# Designing a minibinder against serine acetyltransferase

The target was serine acetyltransferase from Vibrionaceae, an enzyme of cysteine biosynthesis, though the sequence used may cover only part of it. The site comprised a largely hydrophobic helix followed by strands and loops offering exposed backbone and several arginines.

Target sequence: MLLLIRLVTYCIRRILGINSQISYQCAIGRRVRLPHRGDGVIISKYASIGNGVTIFQQVTIGINESKDEKNKKIIIGDGCYISSGAKIISCRLGDNVKVAPNRVVYKDANDNETLL

Starting binder, 65 residues: MSELEKLIKKELPDEEQFYYNVALTFIYDDDADEENRPTQEEVKEIGEKLYKDHVKLILKIVEAQ

Predicted complex (target, then binder):
């Protein structure tokens, strides 16, 4: 019985093929887009995602677990555009920030910045 | 809740969040931007329904043995 439960569940998960890990405790605004079905997207429960944000594949929005117990917060402002593979770690992005592919962001950014 | 249902849920501790991700990524991938697109809370409800359907499927399979 236990083996049957595990096997059926394993097969269903393999068929569905979803490999995102987005916490449902993360607040997500309206008109948020996850192109490519959020493939490889990881979003911490400590994140807050504004309205009109685009988050491409392989993006990580997370915390620095080793050092920032009280500063476990990530805020993504409205209209941000987060290119594939970017890592947003324990910081606040203002509105309309554009993050280049594979960029590691660990410092706050002002509105309308482009992080190359 | 039957004892069998309790056992199934114990073996599947993270399946609710998995189904939330199934629903979220399927719905929010579509660039057909509509004001009537499900909200995050409605997506959570869809995910929970999918999870319950998963549990029901397992129950049917086990009971057919």

The binder had three helices. The first and third met the target's helix, while the second extended across its strands and loops. All structures and binding changes described here were predicted computationally, not observed in experiments.

## Step 1: L24->F and R37->M

These replacements were expected to weaken the complex relative to the starting design. Binder L24 had rested against target I22, I28 and L34, while binder R37 had touched target R31 and hydrogen-bonded to the backbone of V32. The variant could not be placed reliably, leaving the cause uncertain, and the starting design remained the current lead.

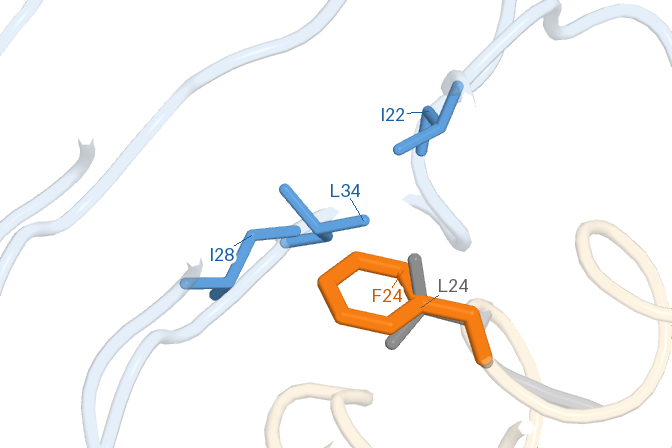
L24->F beside target I22, I28 and L34, with the old side chain gray, the new one orange and target residues blue. The close-ups each come from a single predicted structure, whose polar contacts are dashed; the description keeps to bonds found in a majority of the models.

## Step 2: V22->M and I58->K

The binder with this pair was a far weaker predicted hit than the current lead. Binder V22 had contacted target I18, and binder I58 had met target I5 and V8. No dependable binding arrangement emerged. Burying lysine's charge against that hydrophobic helix was a plausible cost, although methionine may have contributed.

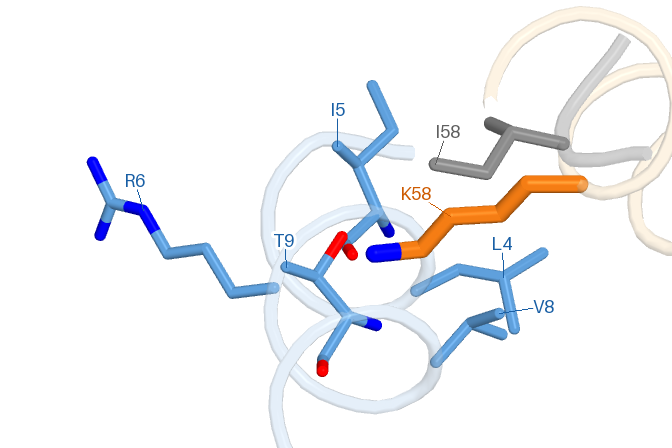
I58->K laid onto the earlier design's pose, near target I5, V8 and T9.

## Step 3: Y20->F and T25->V

The computed verdict on this pair was reduced binding. Binder F20 kept target Y24 and added I22 and S23, while binder V25 kept target R37 and added I18. The extra contacts did not explain the decline. Each replacement removed a hydroxyl, which may have suited a partly exposed position.

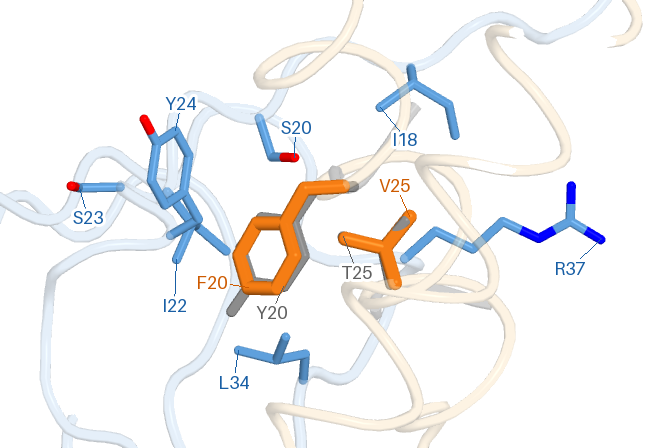
T25->V and Y20->F with target I18, I22, S23, Y24 and R37.

## Step 4: Y20->L and N21->M

Grafting these onto the current lead greatly loosened its modelled grip. Binder Y20 had lain against target Y24, and binder N21 had hydrogen-bonded to target S20 and the backbone of I22. The variant's placement was unresolved. Methionine lacks asparagine's hydrogen-bonding amide, a possible reason that could not be separated from the loss of the tyrosine ring.

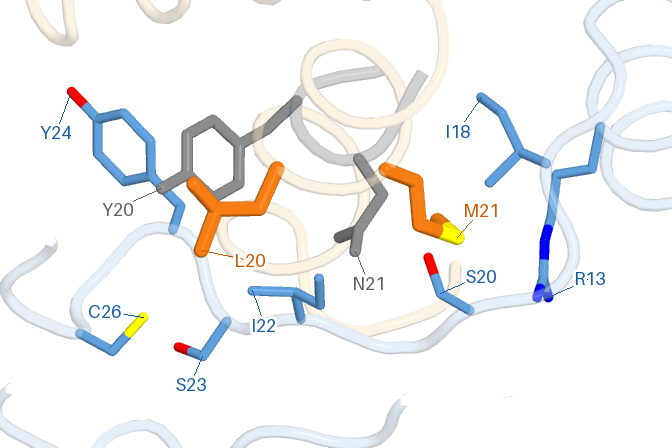
N21->M and Y20->L with target S20, I22 and Y24.

## Step 5: L7->W and F26->D

Within the binding region, this pair had a roughly neutral predicted influence and was not kept. Binder W7 retained target L2 and reached I5, while binder D26 replaced packing against target R37 with a salt bridge. Binder L4 and I8 lost their contacts with target M1 and I5, perhaps offsetting those gains.

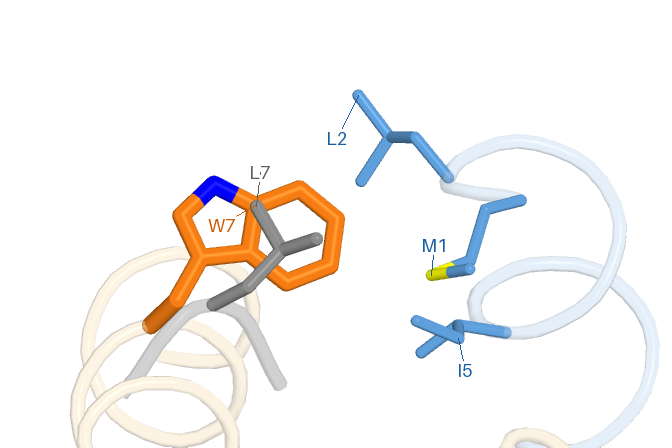
L7->W beside target M1, L2 and I5.

## Step 6: D29->W and I58->F

For these replacements, the computed call was binding far below that of the current lead. Binder D29 had hydrogen-bonded to the backbone of target H36, and binder I58 had fitted against target I5 and V8. The bulky rings may have crowded these places, but there was no trustworthy complex to inspect.

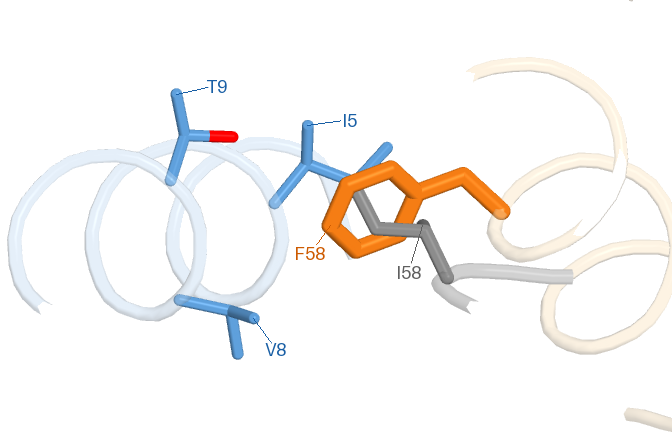
I58->F beside target I5, V8 and T9.

## Step 7: E11->Y and D31->Q

This pair was expected to leave the complex about as strong as before, and was set aside. Binder Y11 kept target L2 but gave up glutamate's salt bridge to target R6. Binder position 31, previously without a lasting contact, now grazed target R33. The salt bridge therefore seemed dispensable in this combination.

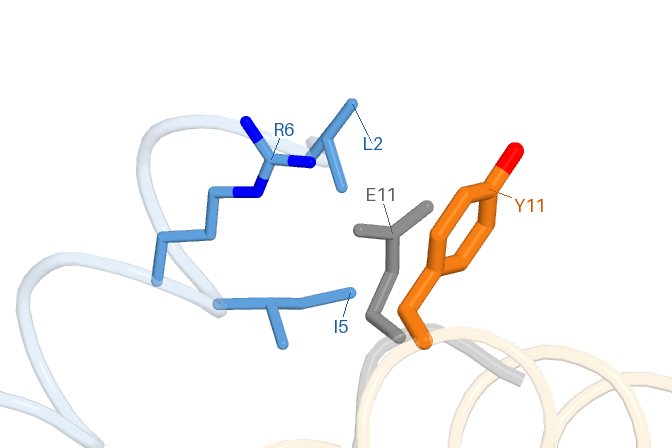
E11->Y beside target L2, I5 and R6.

## Step 8: F26->L and Q40->N

The binder carrying these was a weaker predicted hit than the current lead. Binder L26 still met target R37. Binder Q40 had hydrogen-bonded to the backbone of target C26 and I28, whereas N40 hardly reached them. Asparagine is one methylene shorter, so insufficient reach was a likely contributor.

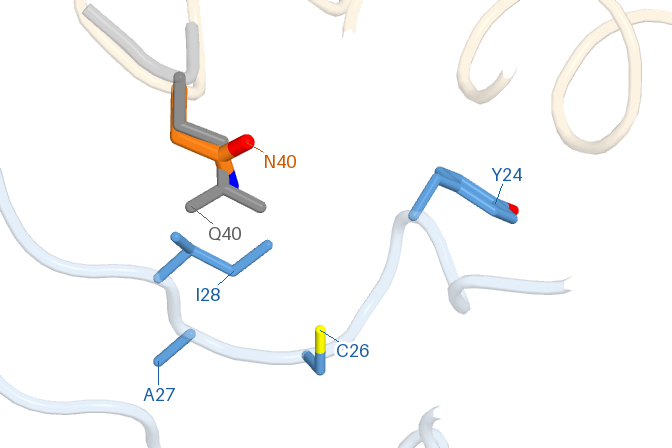
Q40->N beside target C26, A27 and I28.

## Step 9: T25->D and D29->W

The modelled verdict on these replacements was sharply reduced binding. Binder T25 and D29 had both touched target R37, with D29 also bonding to the backbone of target H36. No reliable pose remained. Both variants containing binder W29 had now fared badly, casting suspicion on it without isolating it.

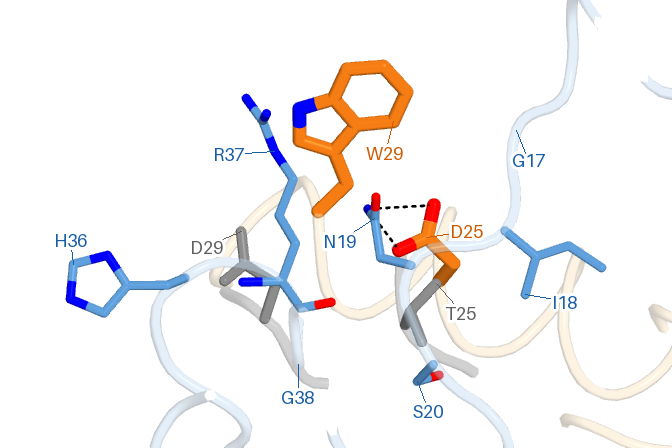
T25->D and D29->W with target I18, S20, H36 and R37.

## Step 10: F26->Y and R37->Q

Adding these to the current lead improved its predicted grip, and both were carried forward. Binder Y26 kept its ring against target R37, gained a hydrogen bond to it and reached target I18. Binder Q37 preserved the contacts with target R31 and V32, adding hydrogen bonds to the backbone of R31 and, through its own backbone, to R30.

Binder P38 and T39 also engaged target R30. Removing a positive charge beside two target arginines may have let this loop settle closer, although neither replacement was tested alone.

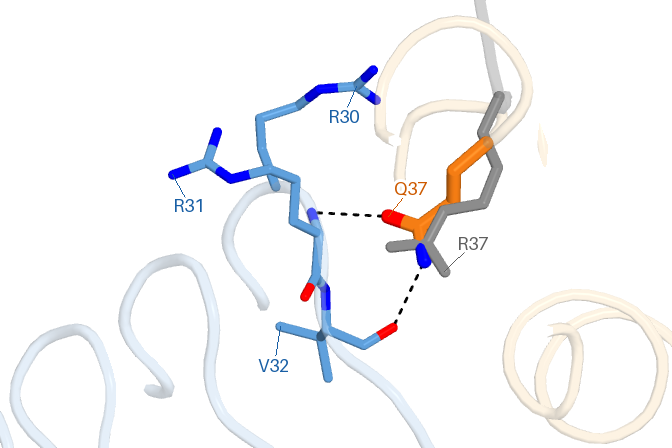
Binder R37->Q beside target R30, R31 and V32.

## Step 11: V22->I and E34->D

Together these had an essentially neutral influence on computed binding, so the current lead stood. The larger binder I22 kept target I18 and added L16, while the shorter binder D34 lost glutamate's faint touch on target R30 and R31. Both were conservative changes that the interface apparently absorbed.

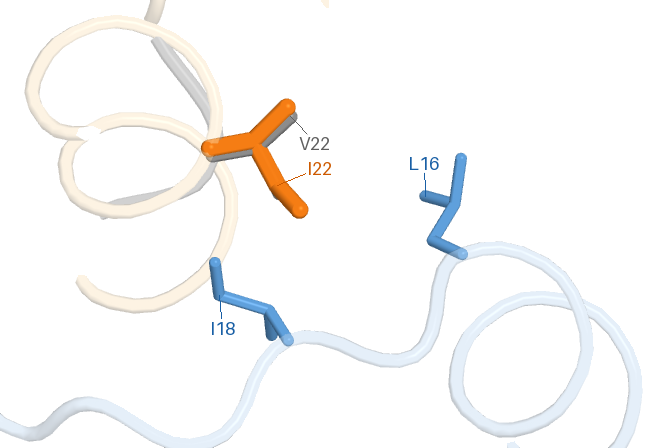
V22->I beside target L16 and I18.

## Step 12: V22->L and Q40->R

The predicted call for this pair was greatly weakened binding. Binder V22 had touched target I18, and binder Q40 had bonded to the backbone of target C26 and I28. The variant found no convincing placement. Arginine may have been too long or too positive for that loop, though leucine's different branching could also have mattered.

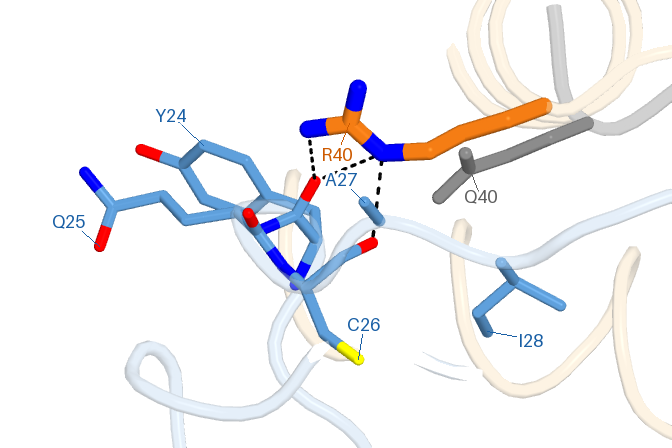
Q40->R beside target Y24, C26 and I28.

## Step 13: L12->F and E34->D

These replacements were expected to strengthen the complex, and both entered the current lead. Binder L12 had touched target I5 and T9, whereas F12 lay against target R6, T9 and Y10. Binder D34 only brushed target R31, and some contacts elsewhere disappeared, including binder H54 with target I12.

A broad ring covering the target's helix seemed the likelier source of the gain, since E34->D had also appeared in the neutral step 11. It had a different partner there, however, so the comparison was only suggestive.

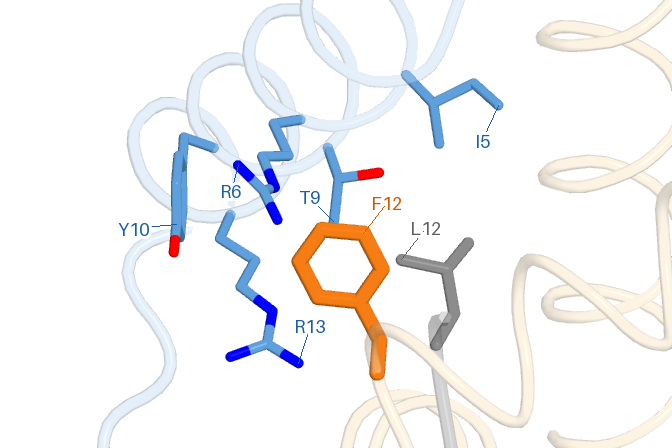
L12->F near target R6, T9 and Y10, with the old binder laid onto the new pose.

## Step 14: P13->K and D30->E

The binder with this pair was a stronger predicted hit and became the current lead. Neither new side chain held a lasting target contact, although binder D30 had grazed target R33 and P35. Elsewhere, binder E15 gained target T9, while binder L7 and F12 lost target L2 and Y10, respectively.

These contacts offered no clear explanation. Both positions lay in the second helix, and lysine and glutamate generally suit helices better than proline and aspartate, so the benefit may have been indirect.

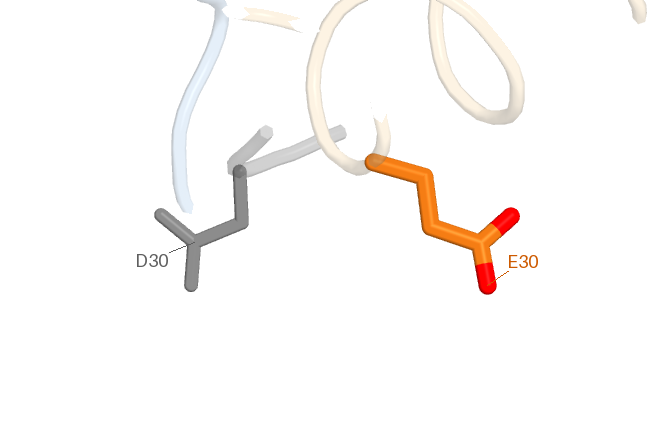
D30->E with the old binder laid onto the new pose and no target residue near enough to draw.

## Step 15: D29->L and I58->V

The computed verdict here was reduced binding. Binder L29 rested on target L34, which aspartate had only skimmed, and binder V58 still met target I5. However, binder Y28 and Q37 lost their interactions with target V32, and binder Q17 left target Y24. The new hydrophobic contact may have come at the expense of the surrounding fit.

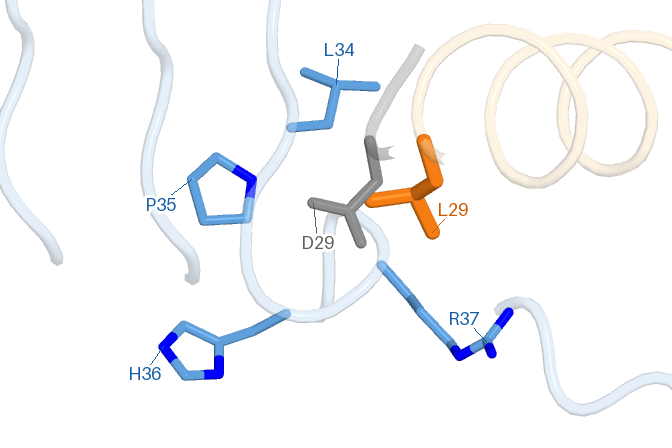
D29->L beside target L34, P35, H36 and R37.

## Step 16: F18->V and N21->Y

Grafting this pair onto the current lead severely loosened its predicted grip. Binder F18 had spanned target R13, L16 and I18, while binder N21 had hydrogen-bonded to target S20 and I22. The new arrangement was uncertain, but valine plausibly left a gap, and tyrosine may have overfilled a small polar site.

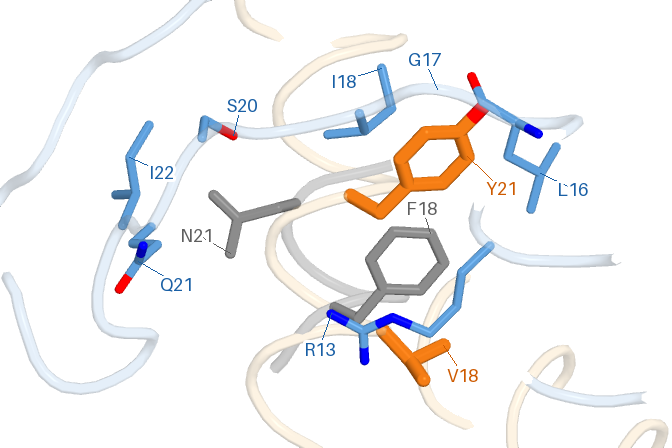
N21->Y and F18->V laid onto the earlier design's pose, near target R13, L16, I18, S20 and I22.

## Step 17: Y20->N and Y28->F

These replacements in the binding region were predicted to disfavor binding strongly. Binder Y20 had covered target I22, S23 and Y24, and binder Y28 had met target V32. With no credible pose for the variant, the loss of one tyrosine's ring could not be distinguished from the loss of the other's hydroxyl.

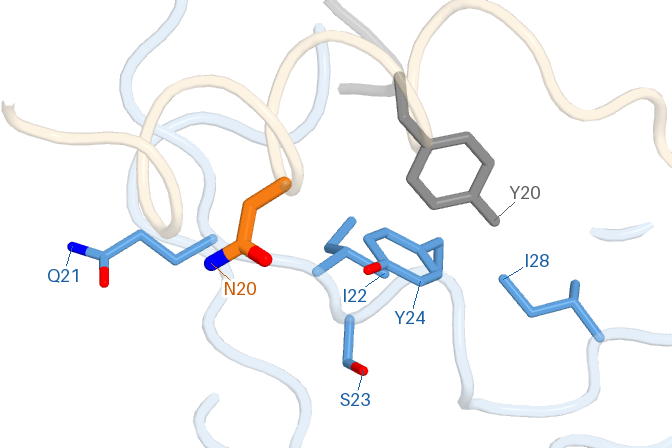
Y20->N laid onto the earlier design's pose, near target I22, S23 and Y24.

## Step 18: F12->K and Q37->G

The modelled call on this pair was much weaker binding than the current lead. Binder K12 lost phenylalanine's contacts with target I5, R6 and T9. Binder G37 kept the backbone hydrogen bond to target R30 but no longer held R31 or V32. Two separate anchors thus appeared to have been weakened at once.

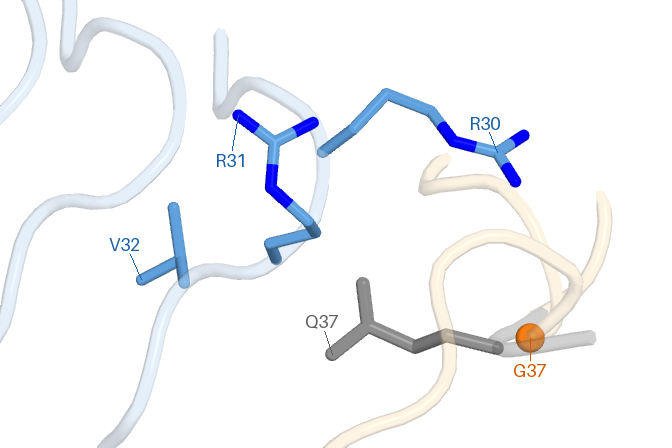
Q37->G beside target R30, R31 and V32.

## Step 19: Y20->L and Q37->M

These replacements were expected to weaken the complex greatly. Binder L20 retained target Y24 but lost I22 and S23. Binder M37 still lay against target R31, without glutamine's hydrogen bonds to R30, R31 and V32. Less coverage and lost polar bonding probably both contributed.

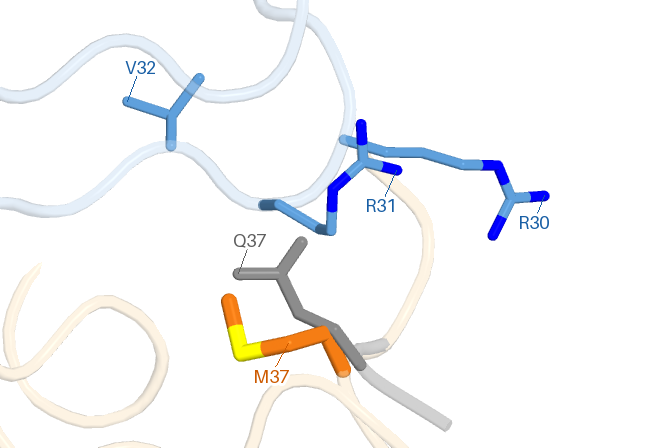
Q37->M beside target R30, R31 and V32.

## The final design and what the target wanted

The best design came from step 14 and was predicted to bind far better than the start. It carried L12->F, P13->K, F26->Y, D30->E, E34->D and R37->Q.

Final binder: MSELEKLIKKEFKDEEQFYYNVALTYIYDEDADDENQPTQEEVKEIGEKLYKDHVKLILKIVEAQ

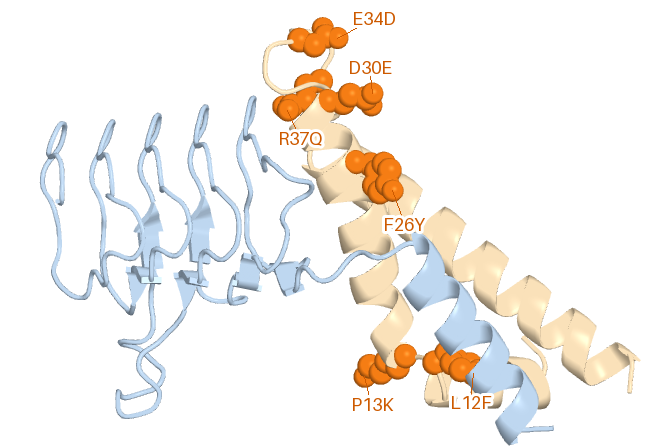
The whole final complex, with the target pale blue, the binder pale orange and side chains that differ from the start as orange spheres.

Along the target's helix, the predictions favored hydrophobic cover from binder F12, I58, I61 and V62. In the binder's second helix, they favored aromatic rings at F18, Y20, Y26 and Y28, with aliphatic side chains at 22 and 24. Together these covered target L16, I18, I22, Y24, I28, V32, L34 and R37.

Against the target's exposed backbone, the predictions favored amides of suitable reach: binder N21 at target S20 and I22, binder Q40 at target C26 and I28, and binder Q37 at target R30 through V32. Binder K13 and E30 were favored as a pair despite making no lasting contact.

The changes to avoid, as inferred from paired replacements, were altering those amides, putting lysine at binder 12 or 58, shrinking binder 18 or 20, and placing a large hydrophobic residue at binder 29. Extra contacts alone did not ensure better predicted binding.